Side-chain choices for an antibody Fv against a dipteran sulfurtransferase

This site on a sulfurtransferase from Diptera posed a mixed chemical problem. Charged and amide side chains, which are costly to strip of water, sat among small residues and exposed backbone that offered little to grip. Everything below, structures and binding outcomes alike, was predicted by computation, and nothing was assayed.

Target: MATYEEVKDIPNHPEKYLFDVRNESELKETGVLPASINIPLSELEKALNLPEEDFAQTYGRVKPAVDAVLIFSCKAGGRAARAANLASTLGFTNAKAYAGSWTEWQAKQS

Starting Fv: VH: QITLKESGPTLVKPTQTLTLTCTFSGFALKYGSIMVSWIRQPPGKALEWLASINYRDFKAYNPSLKSRLTVTKDTSKNQVVLTMTNMDPVDTATYYCARADLLTLDYWGQGTLVTVSS VL: DIQMTQSPSSLSTSVGDRVTITCRASQDIFDFLAWYQQKPGKAPKLLIYDASSLQSGVASRFSGSGSGTDFTFTISSLQPEDVATYFCQQAYILPTTFGQGTKLEIK

Backbone model:
């Protein structure tokens, strides 16, 4: 389980990945978490199965190693939990969800 | 229609290596969220997950047993093989293979009791 | 690792009674909780997945509820054939882990 503090600190950790699994239209409506990469939940399995070169070209970031810390966020935590579950079955051993997601993030901004 | 069956020795001596084969039918380990998992149950005790393998050859092991476990697959034969080294009497258990949809175990083999004794 | 704690460890009740078994996870597993039935000498059988979804072919007297860390399994009216050990599983992340089980008997 990722905490608000861990998610807030992501910009200081270039080795970690924060994925927002909301659809693009939701991000346009609310804004984004700092240093996050958008991969809608429906596209996540395909994205994590891409060759390293294709992942980097599509998302502007080196494809995560299987032991990298992956944090998933969405609106309220449900899709983030689904994303972490899926990533675990694909071999990513350090996948976790930010349970509070955008709702918590927004509430804690001043 | 989905079936899994465990096969292998039922009696193993301490320090020997156990090799169990799971033969399955009615599904393929080829796409999607499907895994084949190995679980054991000592007599009268809780279930313990041992290992899983998926279609892309991702292998996961119970951390407490990782140094002793190997899981492999042969998709042409619809088989998954578990190897467990350095068997001890405390490893006496019924060993199951099961199909996992993600991590939920929706179909189980009948199990095979493996006794470890001199 | 995520520890799963069941309560009670055993339960004896009468045919027709409502049975309630609880499962607690050591951390948030959202709704990734499964319930299994195991009769003596048999393999486990999946009853409930995703905390509350009934597996195909399972009788409607079985149900599950809860999310996060606290989960409940219910048999609405106990039948003689429901004598078994019941256990939960967190199906959220590896290593997947199981509760210790609840042995259900009829008085």
């Amino acid at each position: 389980m990722a905490t608000y503090e861990e998610v807030k600190d992501i910009p200081n950790h270039p080795e970690k990945y924060l994925f927002d699994v909301r659809n693009e239209s939701e991000l346009k409506e609310t804004g984004v978490l700092p240093a996050s990469i958008n991969i809608p939940l429906s596209e996540l399995e395909k994205a994590l199965n891409l060759p390293e070169e294709d992942f980097a070209q599509t998302y502007g970031r080196v494809k995560p190693a299987v032991d990298a810390v992956l944090i998933f966020s969405c609106k309220a935590g449900g899709r983030a939990a689904r994303a972490a579950n899926l990533a675990s079955t694909l071999g990513f051993t350090n996948a976790k969800a930010y349970a509070g997601s955008w709702t918590e993030w927004q509430a804690k901004q001043s | 229609q989905i079936t899994l069956k465990e096969s292998g020795p039922t009696l193993v001596k301490p320090t020997q290596t156990l090799t169990l084969t799971c033969t399955f039918s009615g599904f393929a380990l080829k796409y999607g969220s499907i895994m084949v998992s190995w679980i054991r149950q000592p007599p009268g005790k809780a279930l313990e997950w041992l290992a899983s393998i998926n279609y892309r050859d991702f292998k996961a092991y119970n951390p407490s047993l990782k140094s002793r476990l190997t899981v492999t697959k042969d998709t042409s034969k619809n088989q998954v093989v578990l190897t467990m080294t350095n068997m001890d009497p405390v490893d006496t258990a019924t060993y199951y293979c099961a199909r996992a949809d993600l991590l939920t175990l929706d179909y189980w083999g009948q199990g095979t009791l493996v006794t470890v004794s001199s | 690792d995520i520890q799963m704690t069941q309560s009670p460890s055993s339960l004896s009740t009468s045919v027709g009674d409502r049975v309630t078994i609880t499962c607690r996870a050591s951390q948030d597993i959202f709704d990734f909780l499964a319930w299994y039935q195991q009769k003596p000498g048999k393999a486990p059988k999946l009853l409930i997945y995703d905390a509350s979804s009934l597996q195909s072919g399972v009788a409607s007297r079985f149900s599950g509820s809860g999310s996060g860390t606290d989960f409940t399994f219910t048999i609405s009216s106990l039948q003689p054939e429901d004598v078994a050990t019941y256990f939960c599983q967190q199906a959220y992340i590896l290593p997947t882990t199981f509760g210790q089980g609840t042995k259900l008997e009829i008085k």

Numbering is sequential along each chain, with no antibody scheme applied. Binder residues carry VH or VL, and bare residue names belong to the target. The parent means the best design at that point.

1. The mutant with F to S at VH position 58 and L to E at VL position 94 was, as modelled, seemingly a weaker binder. In the parent, VH F58 in CDR-H2 lay against L90 and G91, and VL L94 in CDR-L3 made a backbone hydrogen bond to S88. The mutant could not be placed reliably, and neither replacement could be blamed alone.

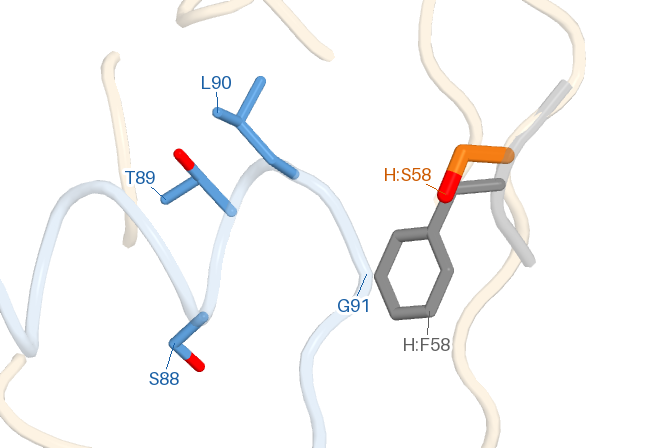
F to S at VH position 58, laid onto the parent's pose near target S88 to G91, with the old side chain gray, the new one orange and the target blue. Each close-up shows one of several predicted models, with close polar atoms joined by dashes; only those that persist from model to model count as bonds in the text.

2. Changing Y to T at VH position 55 was predicted to be neutral for binding. The CDR-H2 tyrosine had hydrogen-bonded to N49, while the shorter threonine found no lasting partner. That bond was apparently worth little.

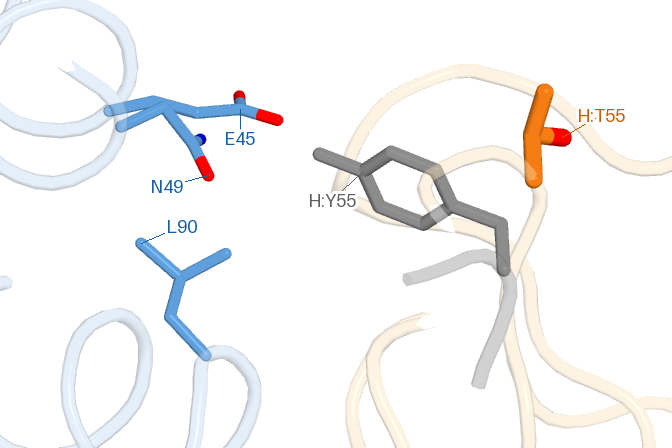
Y to T at VH position 55, near target E45, N49 and L90.

3. With L to Y at VH position 103, we saw far tighter predicted binding. This CDR-H3 residue moved from T89 to N85 as the pose shifted, and so did VH L102. VH G32 gained a backbone hydrogen bond to T89, VH F58 traded G91 for S88, and VL F30 left A81. A flat ring may have suited the N85 amide and helped reseat the Fv. This mutant became the parent.

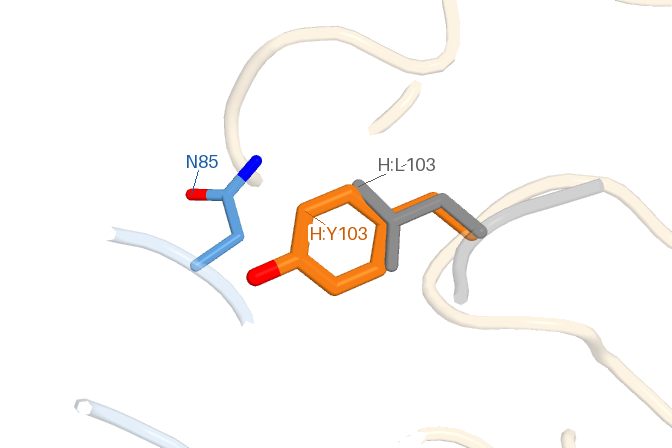
L to Y at VH position 103, beside target N85, with the old binder laid onto the new pose.

4. Modelled on the target, the mutant with F to Y at VL position 30 appeared to bind far more weakly. The CDR-L1 phenylalanine had covered loop residues G77, G78 and A99. Tyrosine kept only the glycines, and VL F32 lost A81. The added hydroxyl probably lacked room or a polar partner.

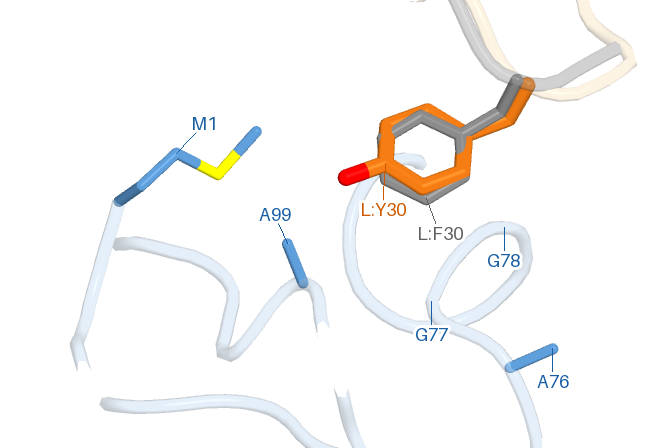
F to Y at VL position 30, near target G77, G78 and A99.

5. Replacing G to W at VH position 32 along with F to Y at VL position 32 hurt predicted binding badly. The CDR-H1 glycine had made backbone hydrogen bonds to E45 and T89, and the CDR-L1 phenylalanine had touched G78, A81 and R82. No trustworthy pose emerged. Tryptophan could have blocked the close backbone approach, but the two effects were not separated.

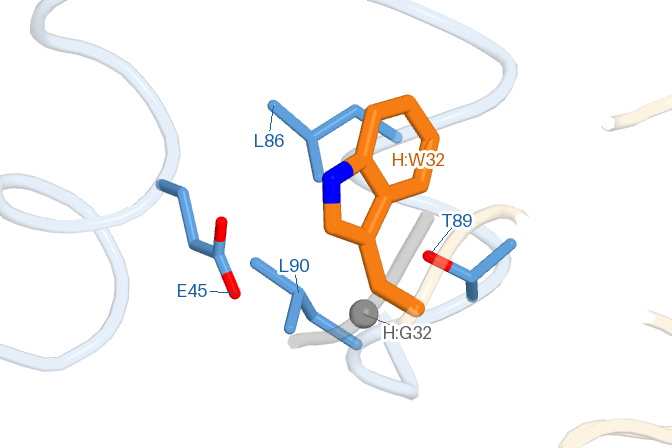
G to W at VH position 32, near target E45, L86, T89 and L90.

6. Introducing L to T at VH position 102 gave looser computed binding. The CDR-H3 leucine had rested on N85. Threonine kept that contact, added a hydrogen bond to it and reached T89. Other hydrogen bonds appeared too, but VH Y103 lost its packing on N85, and VH F58 its packing on S88. The new polar contacts perhaps failed to repay the lost nonpolar cover.

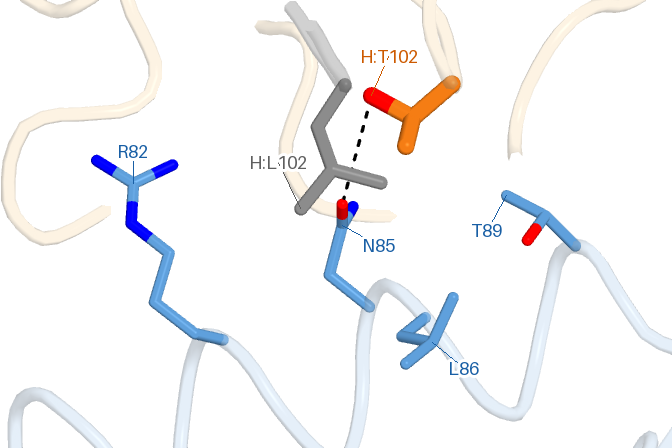
L to T at VH position 102, near target R82, N85, L86 and T89.

7. The mutant with M to L at VH position 35 and Y to V at VL position 92 looked like a stronger binder in the model. Either residue at VH position 35 only grazed T89. In CDR-L3, valine gave up tyrosine's contacts with M1 and A81 but kept the backbone hydrogen bond to N85. VH D101 took over a salt bridge to R82 from VL D50, and CDR-L1 lost some packing. The contacts did not readily explain the gain. Both replacements were carried forward.

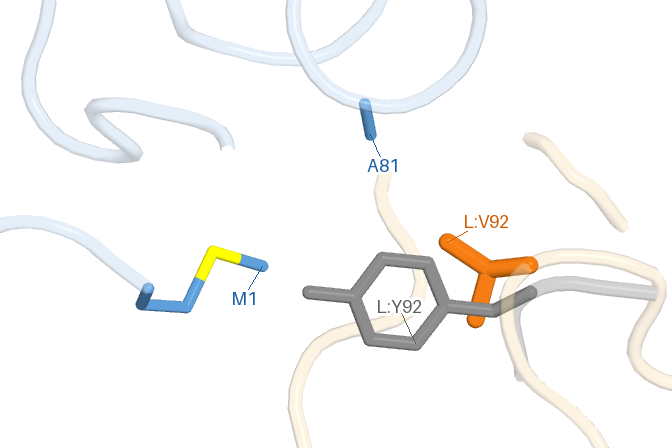
Y to V at VL position 92, near target M1 and A81.

8. Reverting V to Y at VL position 92 was predicted to hurt binding. Tyrosine regained A81 and kept the bond to N85, but the VH contacts rearranged: VH G32 and VH R56 lost hydrogen bonds to T89 and L90, respectively. Because VH L35 stayed, this isolated a benefit from valine, whose smaller size may have let the Fv settle better.

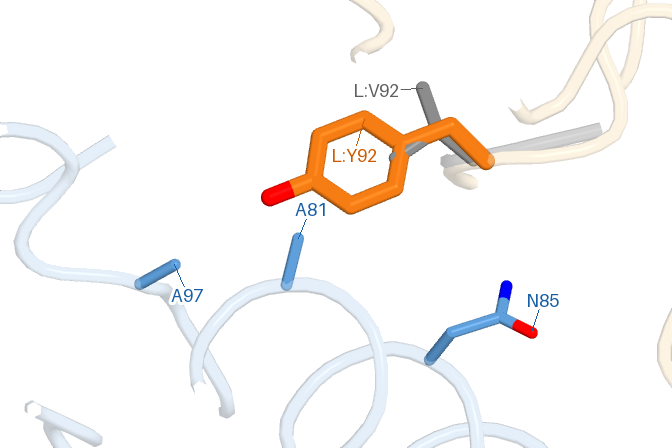
V to Y at VL position 92, near target A81, N85 and A97, with the old binder laid onto the new pose.

9. With F to V at VL position 32, predicted binding tightened. Phenylalanine had touched G78 and R82, whereas valine touched only R82. VL F30 spread onto M1 and A99, and VL D31 formed a salt bridge with R82, although VH D101 lost its own and VH Y103 lost a hydrogen bond to N85. Less bulk plausibly let the rest of CDR-L1 move in. This became the parent.

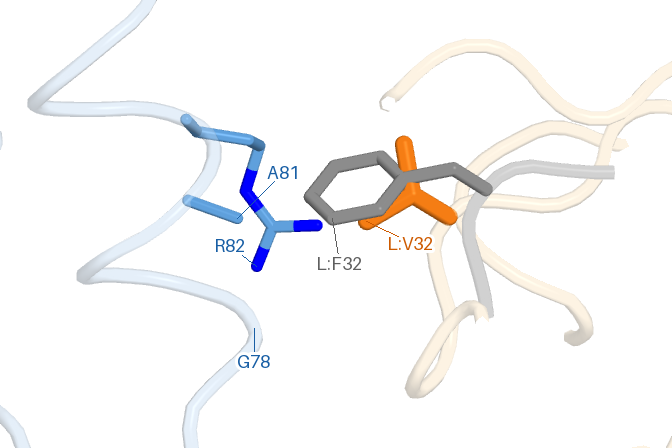
F to V at VL position 32, near target G78, A81 and R82.

10. The mutant with F to R at VL position 30 was seemingly a weaker binder in the modelled complex. Arginine kept G77, G78 and A99 and hydrogen-bonded to the A99 backbone, but lost M1 and A81. Like mutant 4, this suggested that the patch preferred a wholly nonpolar ring.

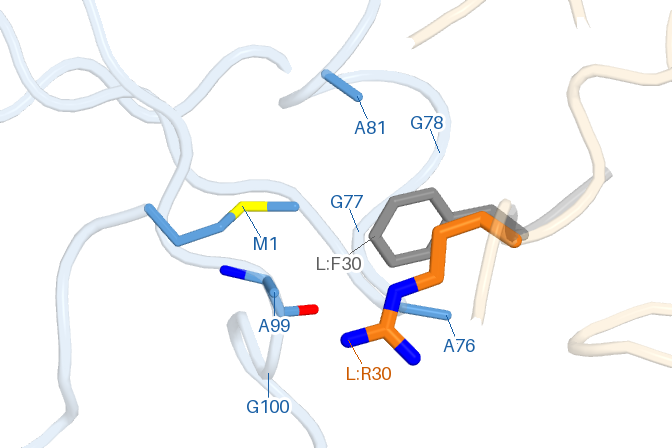
F to R at VL position 30, near target M1, G77, G78, A81 and A99.

11. Combining F to L at VH position 58 with D to R at VL position 31 greatly hurt computed binding. Leucine only skimmed S88 and T89, where the ring had rested. Arginine lost aspartate's salt bridge to R82 and found no stable partner, while VL V32 and VL V92 lost packing. Charge repulsion and reduced cover were both plausible causes.

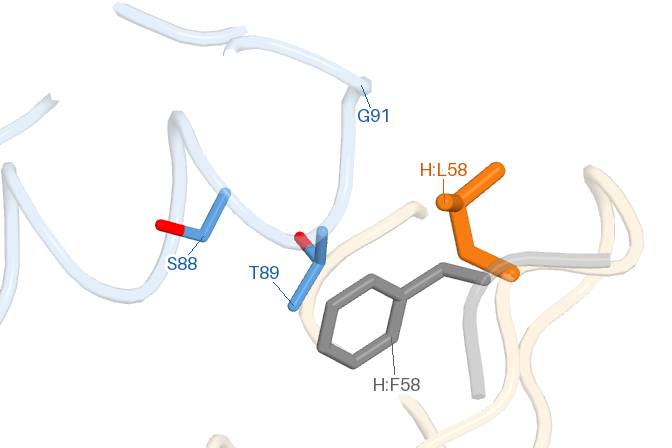
F to L at VH position 58, near target S88, T89 and G91.

12. With Y to L at VH position 31 and Y to F at VH position 55, predicted binding held steady. The CDR-H1 leucine lay against E45, which tyrosine had only brushed, and VH position 55 lost its faint contact with N49. Both positions seemed peripheral, though opposing effects could have cancelled. The parent was kept.

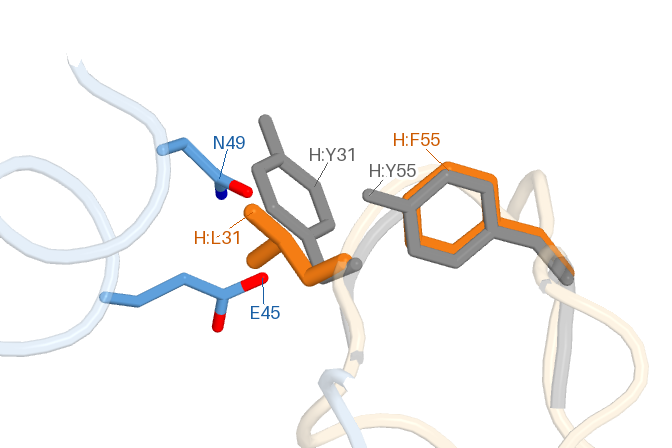
Y to L at VH position 31 and Y to F at VH position 55, near target E45 and N49.

13. The mutant with Y to F at VH position 103 seemed no different as a binder when modelled. Both rings sat on N85, although VL V92 lost A81. The gain in mutant 3 therefore probably owed more to the ring than to its hydroxyl. Tyrosine stayed.

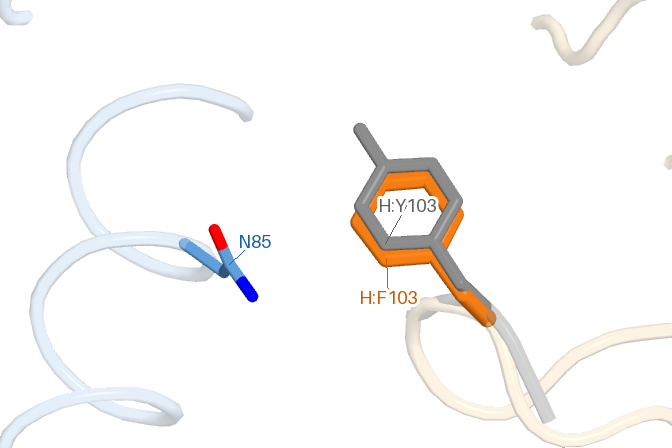
Y to F at VH position 103, beside target N85.

14. Changing R to M at VH position 56 was neutral for predicted binding. The CDR-H2 arginine had leaned on L90 and hydrogen-bonded to its backbone and to N49. Methionine kept only the packing, suggesting that those bonds offered little advantage over bonds to water.

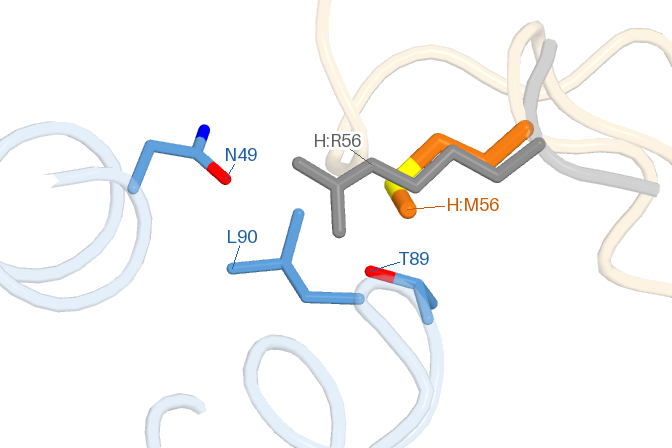
R to M at VH position 56, near target N49, T89 and L90.

15. Introducing R to Y at VH position 56 left computed binding about level. Tyrosine retained the N49 hydrogen bond and the L90 packing but lost the bond to the backbone. All three residues tried here touched L90, which may have been enough. Arginine stayed.

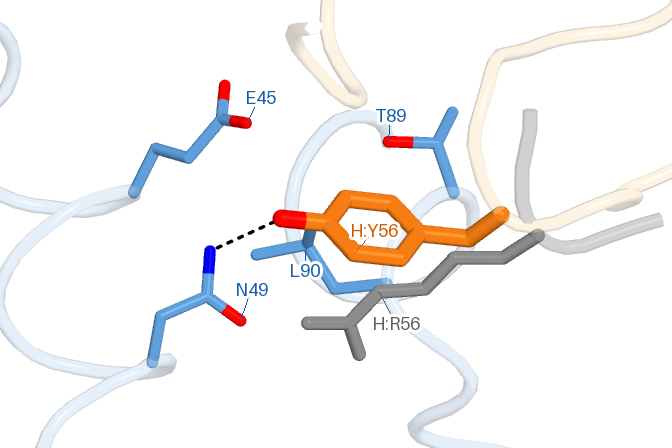
R to Y at VH position 56, near target E45, N49, T89 and L90.

16. The mutant with V to Y at VL position 92, now on a parent carrying VL V32, was modelled as a weaker binder. Both residues touched A81 and made the backbone bond to N85. With tyrosine, however, VL F30 slid from M1 and A81 toward A76, and VL V32 left R82. As in mutant 8, the larger side chain apparently disturbed contacts elsewhere.

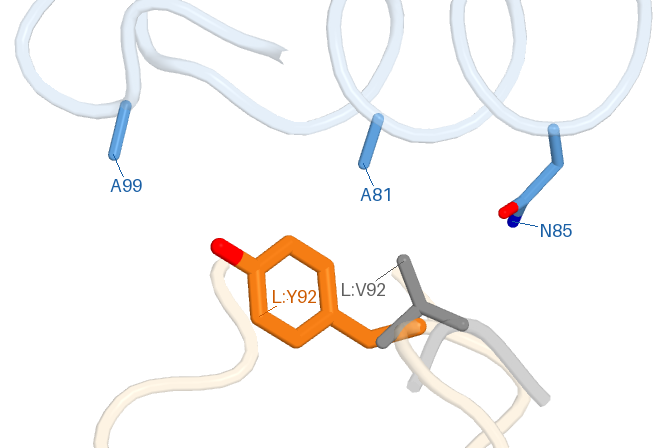
V to Y at VL position 92, near target A81, N85 and A99.

The best design was mutant 9, predicted to bind far better than the start. It carried M to L at VH position 35, L to Y at VH position 103, F to V at VL position 32 and Y to V at VL position 92.

Final Fv: VH: QITLKESGPTLVKPTQTLTLTCTFSGFALKYGSILVSWIRQPPGKALEWLASINYRDFKAYNPSLKSRLTVTKDTSKNQVVLTMTNMDPVDTATYYCARADLYTLDYWGQGTLVTVSS VL: DIQMTQSPSSLSTSVGDRVTITCRASQDIFDVLAWYQQKPGKAPKLLIYDASSLQSGVASRFSGSGSGTDFTFTISSLQPEDVATYFCQQAVILPTTFGQGTKLEIK

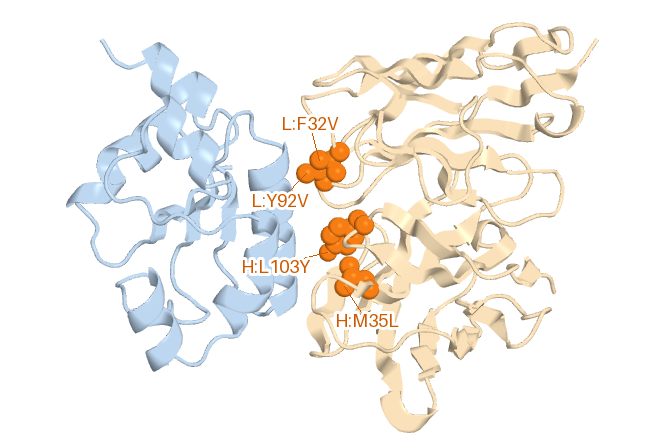
The final complex, with the target pale blue, the binder pale orange and side chains that differ from the start as orange spheres.

The predictions favored nonpolar cover over the target helix around N85, from leucine at VH position 102 and tyrosine or phenylalanine at VH position 103. They also favored phenylalanine at VL position 30 against M1, G77, G78 and A99, with compact valines at VL positions 32 and 92. In the confidently modelled final interface, VL D31 and VL D50 paired with R82, while VH G32, VH N54 and VH F58 gathered around T89, though none of these was varied alone. VH positions 55 and 56 were tolerant.

The predictions argued against polar groups at VL position 30, threonine at VH position 102 and aromatic bulk at VL positions 32 and 92. Less certainly, since these came only in double mutants, they disfavored enlarging VH G32, shrinking VH F58, making VL L94 acidic or placing a positive charge opposite R82.